Mutating a minibinder against an Actinomycetes glyoxalase family protein

The target is a glyoxalase/bleomycin resistance protein/dioxygenase from Actinomycetes.

Target sequence: MSRMIFVNLPVKDVTVSRAFFSGLGFEFNETFSDEHTASLVVSDLATVMLLEEARFKDFIRDEIADTSTSREALFALSADSKDDVDTLCDKALNSGGSAWMDPQDHGFMYGRSFLDPDNHVWEVMWMDPAVASGEQAPGEQAPS

Starting binder sequence: SAPRRTLRDAQQLLAPVISDRRAFRRVERRFKQLRREAREAGEPRDTVEALELIVEWLAEVLAQ

Predicted complex (target, then binder):
Amino acid sequence: MSRMIFVNLPVKDVTVSRAFFSGLGFEFNETFSDEHTASLVVSDLATVMLLEEARFKDFIRDEIADTSTSREALFALSADSKDDVDTLCDKALNSGGSAWMDPQDHGFMYGRSFLDPDNHVWEVMWMDPAVASGEQAPGEQAPS
Amino acid sequence: SAPRRTLRDAQQLLAPVISDRRAFRRVERRFKQLRREAREAGEPRDTVEALELIVEWLAEVLAQ
Repeated sequence: MSRMIFVNLPVKDVTVSRAFFSGLGFEFNETFSDEHTASLVVSDLATVMLLEEARFKDFIRDEIADTSTSREALFALSADSKDDVDTLCDKALNSGGSAWMDPQDHGFMYGRSFLDPDNHVWEVMWMDPAVASGEQAPGEQAPS
Repeated sequence: SAPRRTLRDAQQLLAPVISDRRAFRRVERRFKQLRREAREAGEPRDTVEALELIVEWLAEVLAQ
């Protein structure tokens, strides 16, 4: 059985966040979205629930983490190619996000990162499937 | 550090193959080849160090 994950993130303005992630090409599940909540679809099993801070506070007993002075999490996304990494990250920088760490290009792997409008960190990474898949090439002898 | 960040990224991207031991051994073989090629080509220190960490990790998993 594969578990679903739902990551709830506080945002200052859900309309700003929707515009940002739509600018990156993401879609929203409108059935689970309203004036103060946006259900961002990452994949079939992974959803990010963007909650305006007042709504987020309904579910916690503590302070909302201050992303301007501290790091709450790193959110990592896989990518289909080096071009996909660049396309997604360039769209983020053009949609109101900002750069975070320097790009890392090792040939067999490529990664970039950005901050969204609420200073949550998103990393986007690709590994060459020729290295990552573990599929046996034609004529390749299986190891013991 | 950058090499340790690359190791974590590799661990995340390789998670789907970890349950298939034969496929995972092929991944280890390919990374060993990448390490040898990077050393011979004089690739940047961070790339070589990341490959060292990845190969070490793959061997540890396979020894279990």

All structures and effects on binding described here are computed, and none has been measured.

The first candidate adds Asp9Glu and Arg25Ile to the starting binder, our initial parent, and predicted affinity holds level. Asp9, on the binder's first helix, rests against the target's Met125, close to the like charge of its Glu123. Glutamate keeps both the packing and the charge mismatch. Position 25, on the second helix, makes no lasting contact with either side chain. The parent is replaced only by a candidate that improves on it, so it stays.

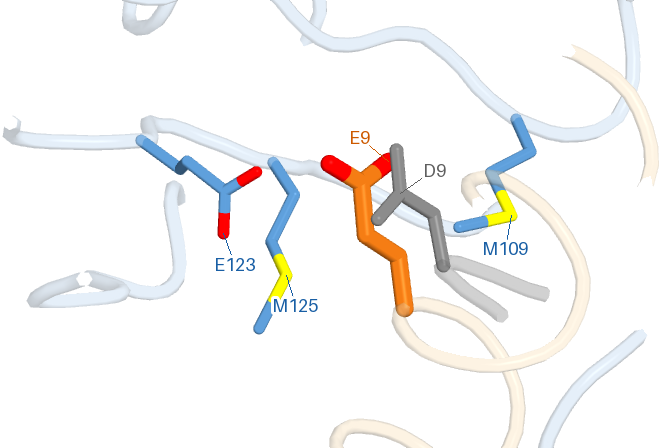
Asp9Glu, with the old side chain in gray, the new one in orange, and target residues Met109, Glu123 and Met125 in blue. These views use one predicted model apiece and draw its polar contacts as dashes; the text goes by what most predictions agree on, which may be fewer bonds.

Gln12Tyr also leaves predicted binding about where it was. The parent's glutamine, on the first helix, only grazes target Ala76 and Met125. Tyrosine settles against Met125, but binder Arg30 loses a hydrogen bond to the target backbone at Ala130, and the extra packing brings no net benefit.

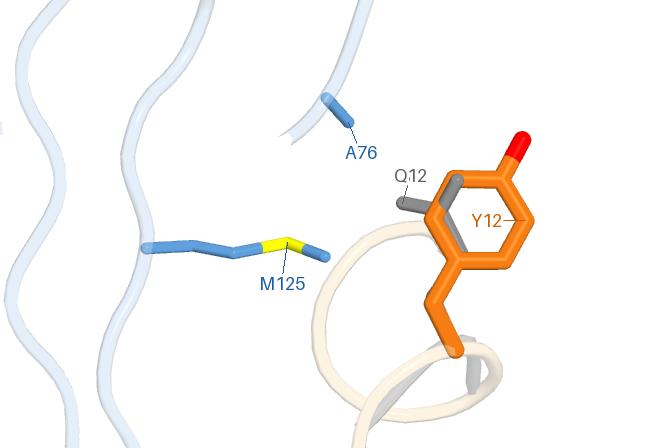
Gln12Tyr beside target Ala76 and Met125.

With Leu13Val and Arg22Lys, predicted affinity falls. Leu13 reaches from the first helix to the target's strand residues Ser78, Met125, Trp126 and Met127, whereas the shorter valine reaches only the two methionines. Binder Ala23 and Arg26 also lose contacts around target Gly134. Position 22 has no steady partner before or after, so the shortened side chain at 13 is the likelier cause.

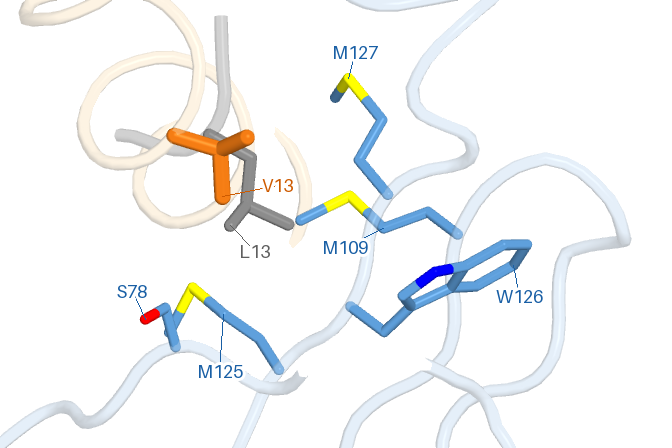
Leu13Val with target Ser78, Met125, Trp126 and Met127.

Arg30Phe is predicted to diminish binding. From the second helix, the arginine donates hydrogen bonds to the target backbone at Ala130 and Glu135 and forms a salt bridge with Glu140. Phenylalanine lies against target Ala130, Val131 and Gln136 instead, and the binder's nearby Arg26 loses its own backbone hydrogen bond. Nonpolar packing seems a poor exchange for these polar links.

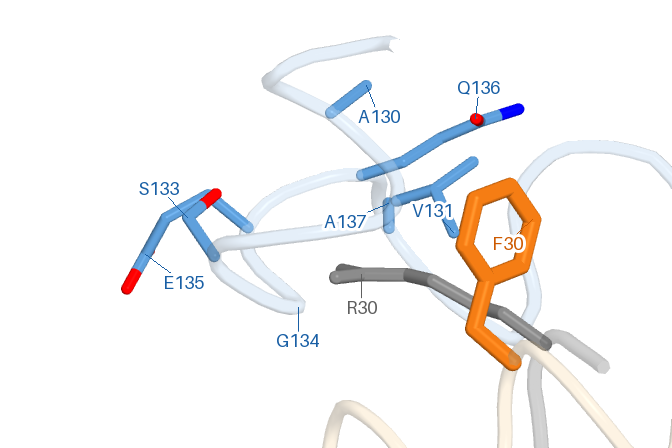
Arg30Phe with target residues including Ala130, Val131, Glu135 and Gln136.

Combining Leu13Lys with Arg30Met makes predicted affinity fall sharply. The complex cannot be modelled reliably, so there are no new contacts to read. Judging from the parent, lysine would put a charge into a largely hydrophobic patch, while methionine could not make the arginine's hydrogen bonds or salt bridge. Either or both could be responsible.

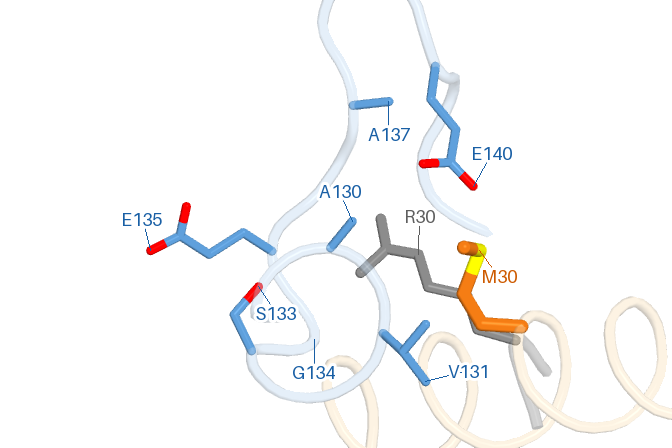
Arg30Met with target residues including Ala130, Glu135 and Glu140.

Predicted affinity falls with Leu14Phe, on the first helix. Both side chains touch target Met127 and Ala132, but the surroundings shift: binder Ala10 moves from target Met109 to Met127, and binder Arg30 trades its backbone bond at target Ala130 for one at Ser133. The bulkier ring may fit only by disturbing its neighbors.

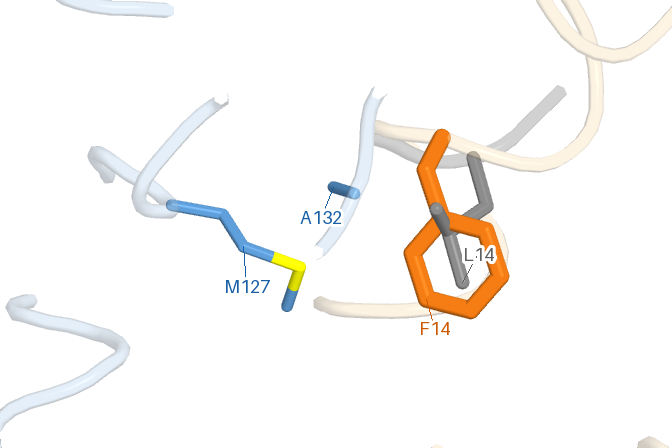
Leu14Phe next to target Met127 and Ala132.

At the same position, Leu14His is predicted to diminish binding greatly. Histidine keeps leucine's partners and even adds hydrogen bonds to the target backbone at Val131 and Ala132, yet binder Leu13 comes away from target Ser78 and Trp126. Burying a polar ring and loosening the adjacent leucine probably cost more than the new bonds return.

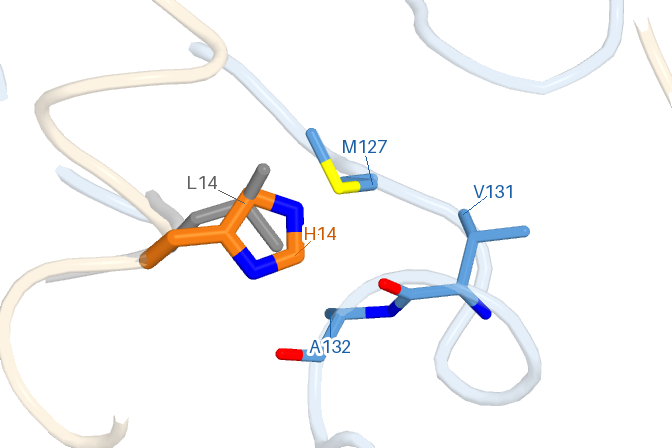
Leu14His with target Met127, Val131 and Ala132.

The next candidate, Thr6Val with Leu13Met, makes little difference to predicted affinity. On the first helix, valine gives up threonine's hydrogen bond to target His106, keeps the packing on His106 and Met109, and adds Phe108. Methionine reaches all four of Leu13's target partners, suggesting that a flexible hydrophobic chain of similar size is tolerated, although the two mutations could be offsetting each other.

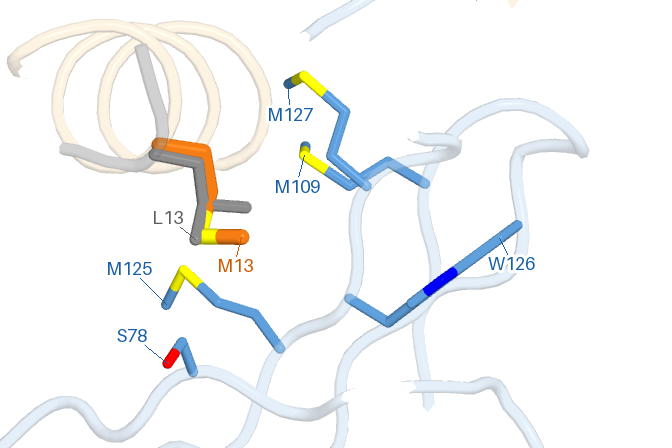
Leu13Met against target Ser78, Met125, Trp126 and Met127.

Asp9Trp and Val17Phe together are predicted to boost binding. Where aspartate sat near the like charge of target Glu123, tryptophan donates a hydrogen bond to it and spreads its ring over Gln104, Met109, Gly111 and Met125. Binder position 17, in a loop, only brushes the target before and after. The tryptophan is therefore the more plausible source of the gain, though neither mutation is tested alone. Both pass into the new parent.

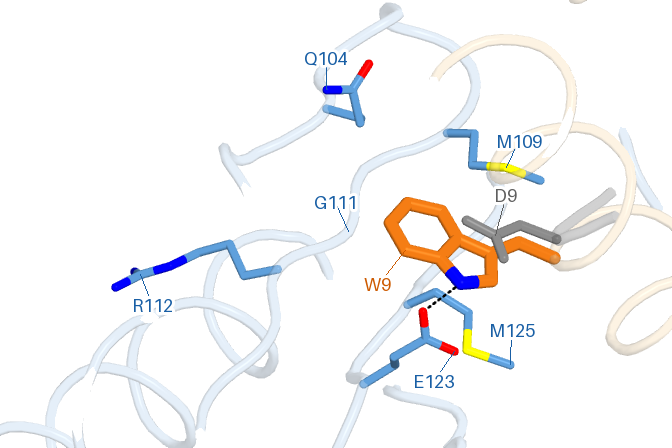
Asp9Trp among target Gln104, Met109, Gly111, Glu123 and Met125.

On this parent, Glu37Lys leaves predicted affinity essentially unchanged. The second-helix glutamate lies near target Glu140, and lysine removes that pairing of like charges without finding a steady partner. Binder Arg29 gains a salt bridge to Glu140, and contacts with target Gly134 return. The contacts do not explain why this fails to help, and the mutation is dropped.

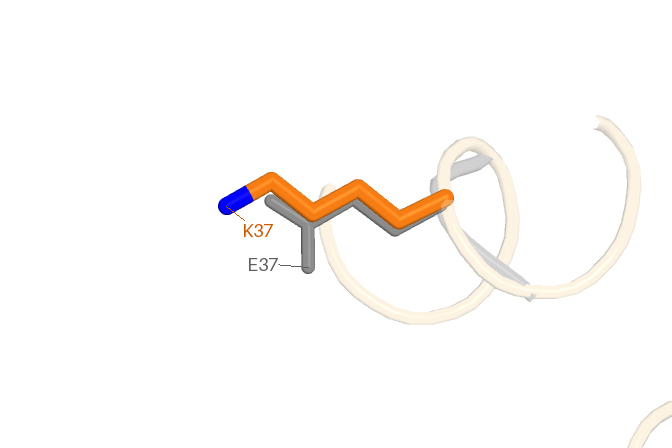
Glu37Lys, with the old binder overlaid on the new pose and no target residue near enough to draw.

When Trp9Tyr is paired with Gln12Glu, predicted affinity falls. Tyrosine still hydrogen bonds to target Glu123 and touches Met109 and Met125, but its smaller ring misses Gln104 and Gly111. Binder Glu12 rests on target Met125 as the glutamine did. Reduced ring coverage is a reasonable explanation, although the added negative charge may contribute.

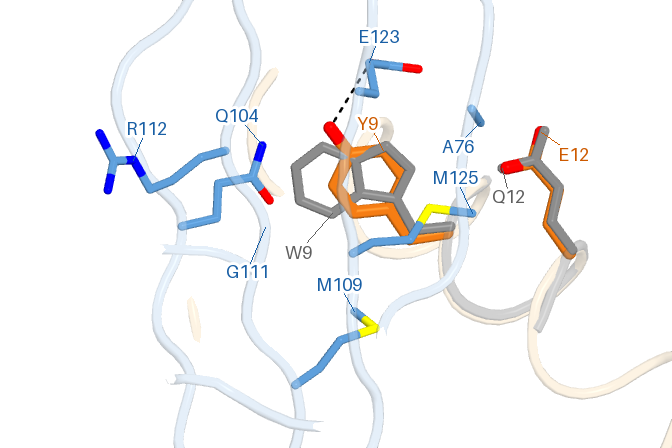
Trp9Tyr and Gln12Glu with target residues including Gln104, Gly111, Glu123 and Met125.

Arg5Glu plus Phe31Asp brings a steep fall in predicted affinity. On the first helix, Arg5 lies against target Met101, while its replacement ends up near the like charge of target Glu123. On the second, Phe31 nestles among target Phe108, Met127 and Val131, and aspartate scarcely reaches even Val131. Charge repulsion and lost hydrophobic packing may both matter.

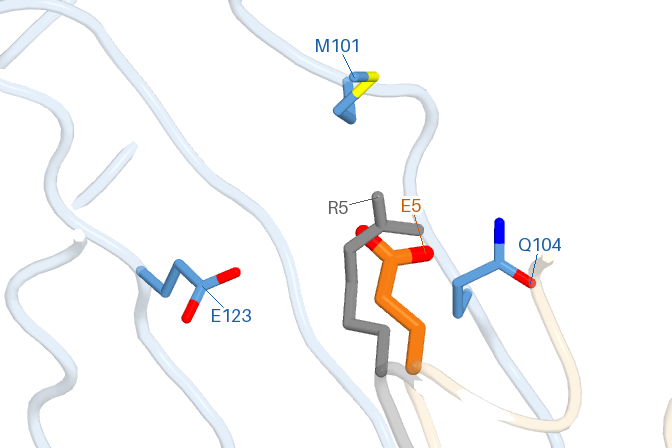
Arg5Glu near target Met101, Gln104 and Glu123.

With Ala23Arg alone, predicted affinity rises. In the parent, this second-helix alanine has no consistent contact with the target. Arginine is long enough to hydrogen bond to the backbone of target Ala132 and lie along Ser133, and binder Arg26 gains a bond to the Ser133 backbone. This stretch seems to suit long hydrogen bond donors that can reach its carbonyls. Arg23 joins the parent.

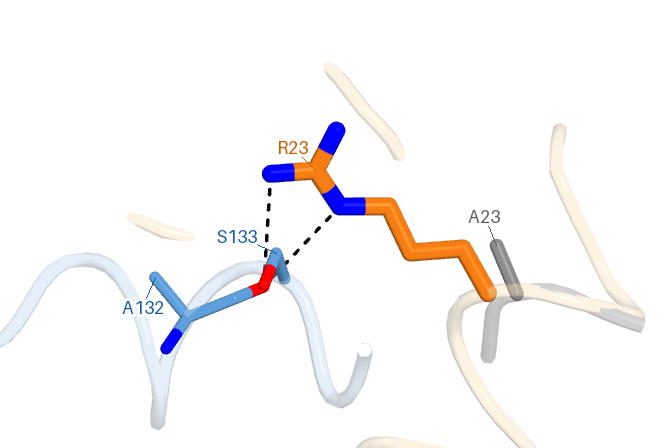
Ala23Arg beside target Ala132 and Ser133.

Leu13Phe with Asp46Glu is predicted to diminish binding relative to the updated parent. Phenylalanine keeps all of leucine's target partners, but binder Leu14 and Phe31 both lose touch with target Met127. Position 46, on the third helix, stays at the fringe near target His106 with either acid, which points toward the ring at 13 as the problem.

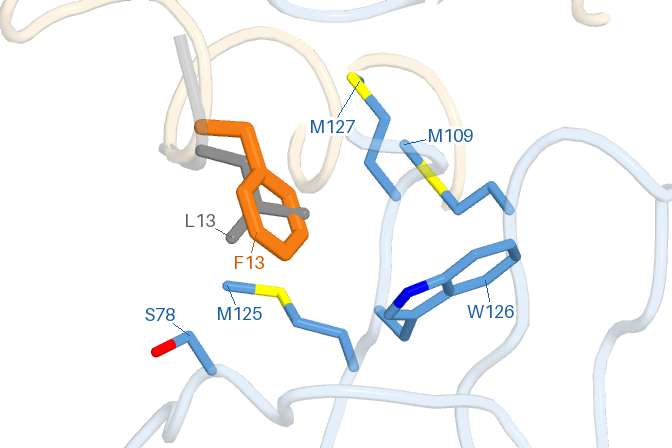
Leu13Phe with target Ser78, Met109, Met125, Trp126 and Met127.

Tried by itself, Leu13Phe again makes predicted affinity fall. Its own contacts match leucine's, and binder Leu14 and Phe31 once more part from target Met127. This mutation is thus sufficient for the loss, probably because the rigid ring crowds its neighbors off the methionine they share.

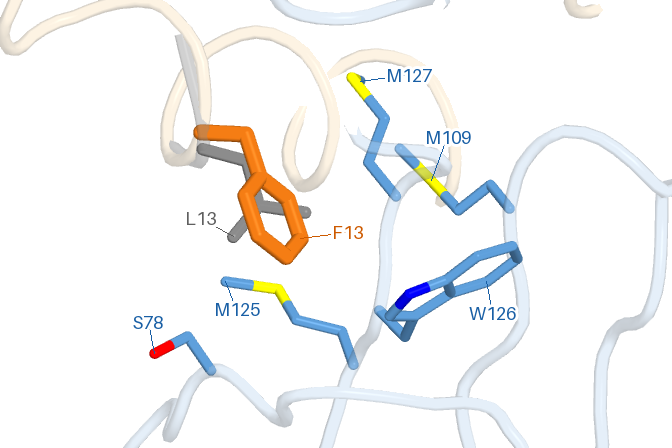
Leu13Phe facing target residues including Met125 and Met127.

A candidate carrying Leu13Phe and Gln33Arg is likewise predicted to diminish binding. Position 33, on the second helix, switches from target Pro138 to Pro143, and binder Arg30 gains a hydrogen bond to the backbone of target Glu135. The same Met127 contacts are missing, however, and the changes at the edge apparently cannot compensate.

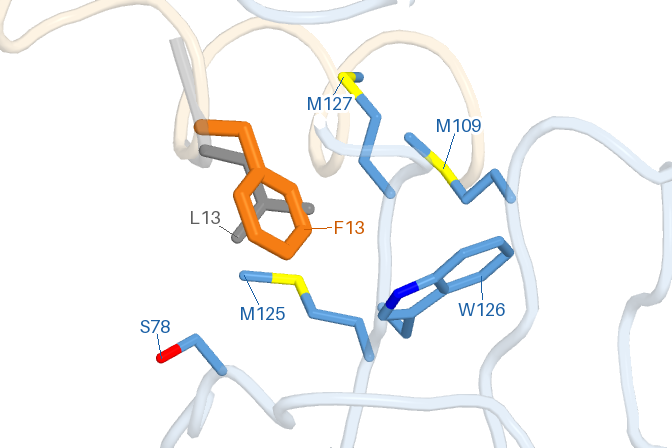
Leu13Phe alongside target residues including Ser78, Trp126 and Met127.

The best design overall carries Asp9Trp, Val17Phe and Ala23Arg, and its predicted affinity is far above that of the starting binder, with a confidently modelled interface.

Final binder sequence: SAPRRTLRWAQQLLAPFISDRRRFRRVERRFKQLRREAREAGEPRDTVEALELIVEWLAEVLAQ

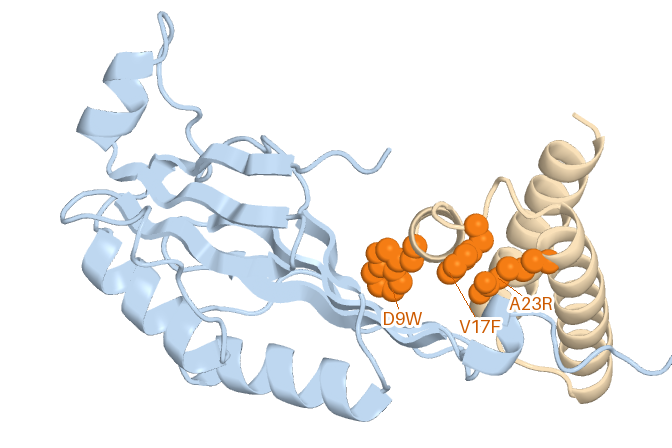
The whole final complex, with the target in pale blue, the binder in pale orange and the side chains that differ from the start as orange spheres.

Against this target, the predictions favor a closely fitted hydrophobic center, with binder positions 13, 14 and 31 sharing target Met127. Position 13 suits leucine and appears to tolerate methionine, position 14 prefers leucine to either ring tried, and position 31 is best left as phenylalanine. Beside them, position 9 seems to want a broad aromatic that can donate a hydrogen bond to target Glu123, as tryptophan does. In the final model, binder Arg8 also pairs with Glu123, binder Thr6 and Thr47 bond to target His106, and binder Leu34, Leu51 and Ile54 cover target Phe108, though of these only Thr6 is ever varied.

Along the second helix, the predictions favor arginine at 23 and keeping it at 30, with Arg23 and Arg26 bonding to the target backbone at Ala132 and Ser133. They argue against shrinking or crowding the central leucines, putting polar or charged groups into the hydrophobic center, and adding acids near target Glu123. An extra contact is worth little in these models if it pushes a neighboring side chain off the target.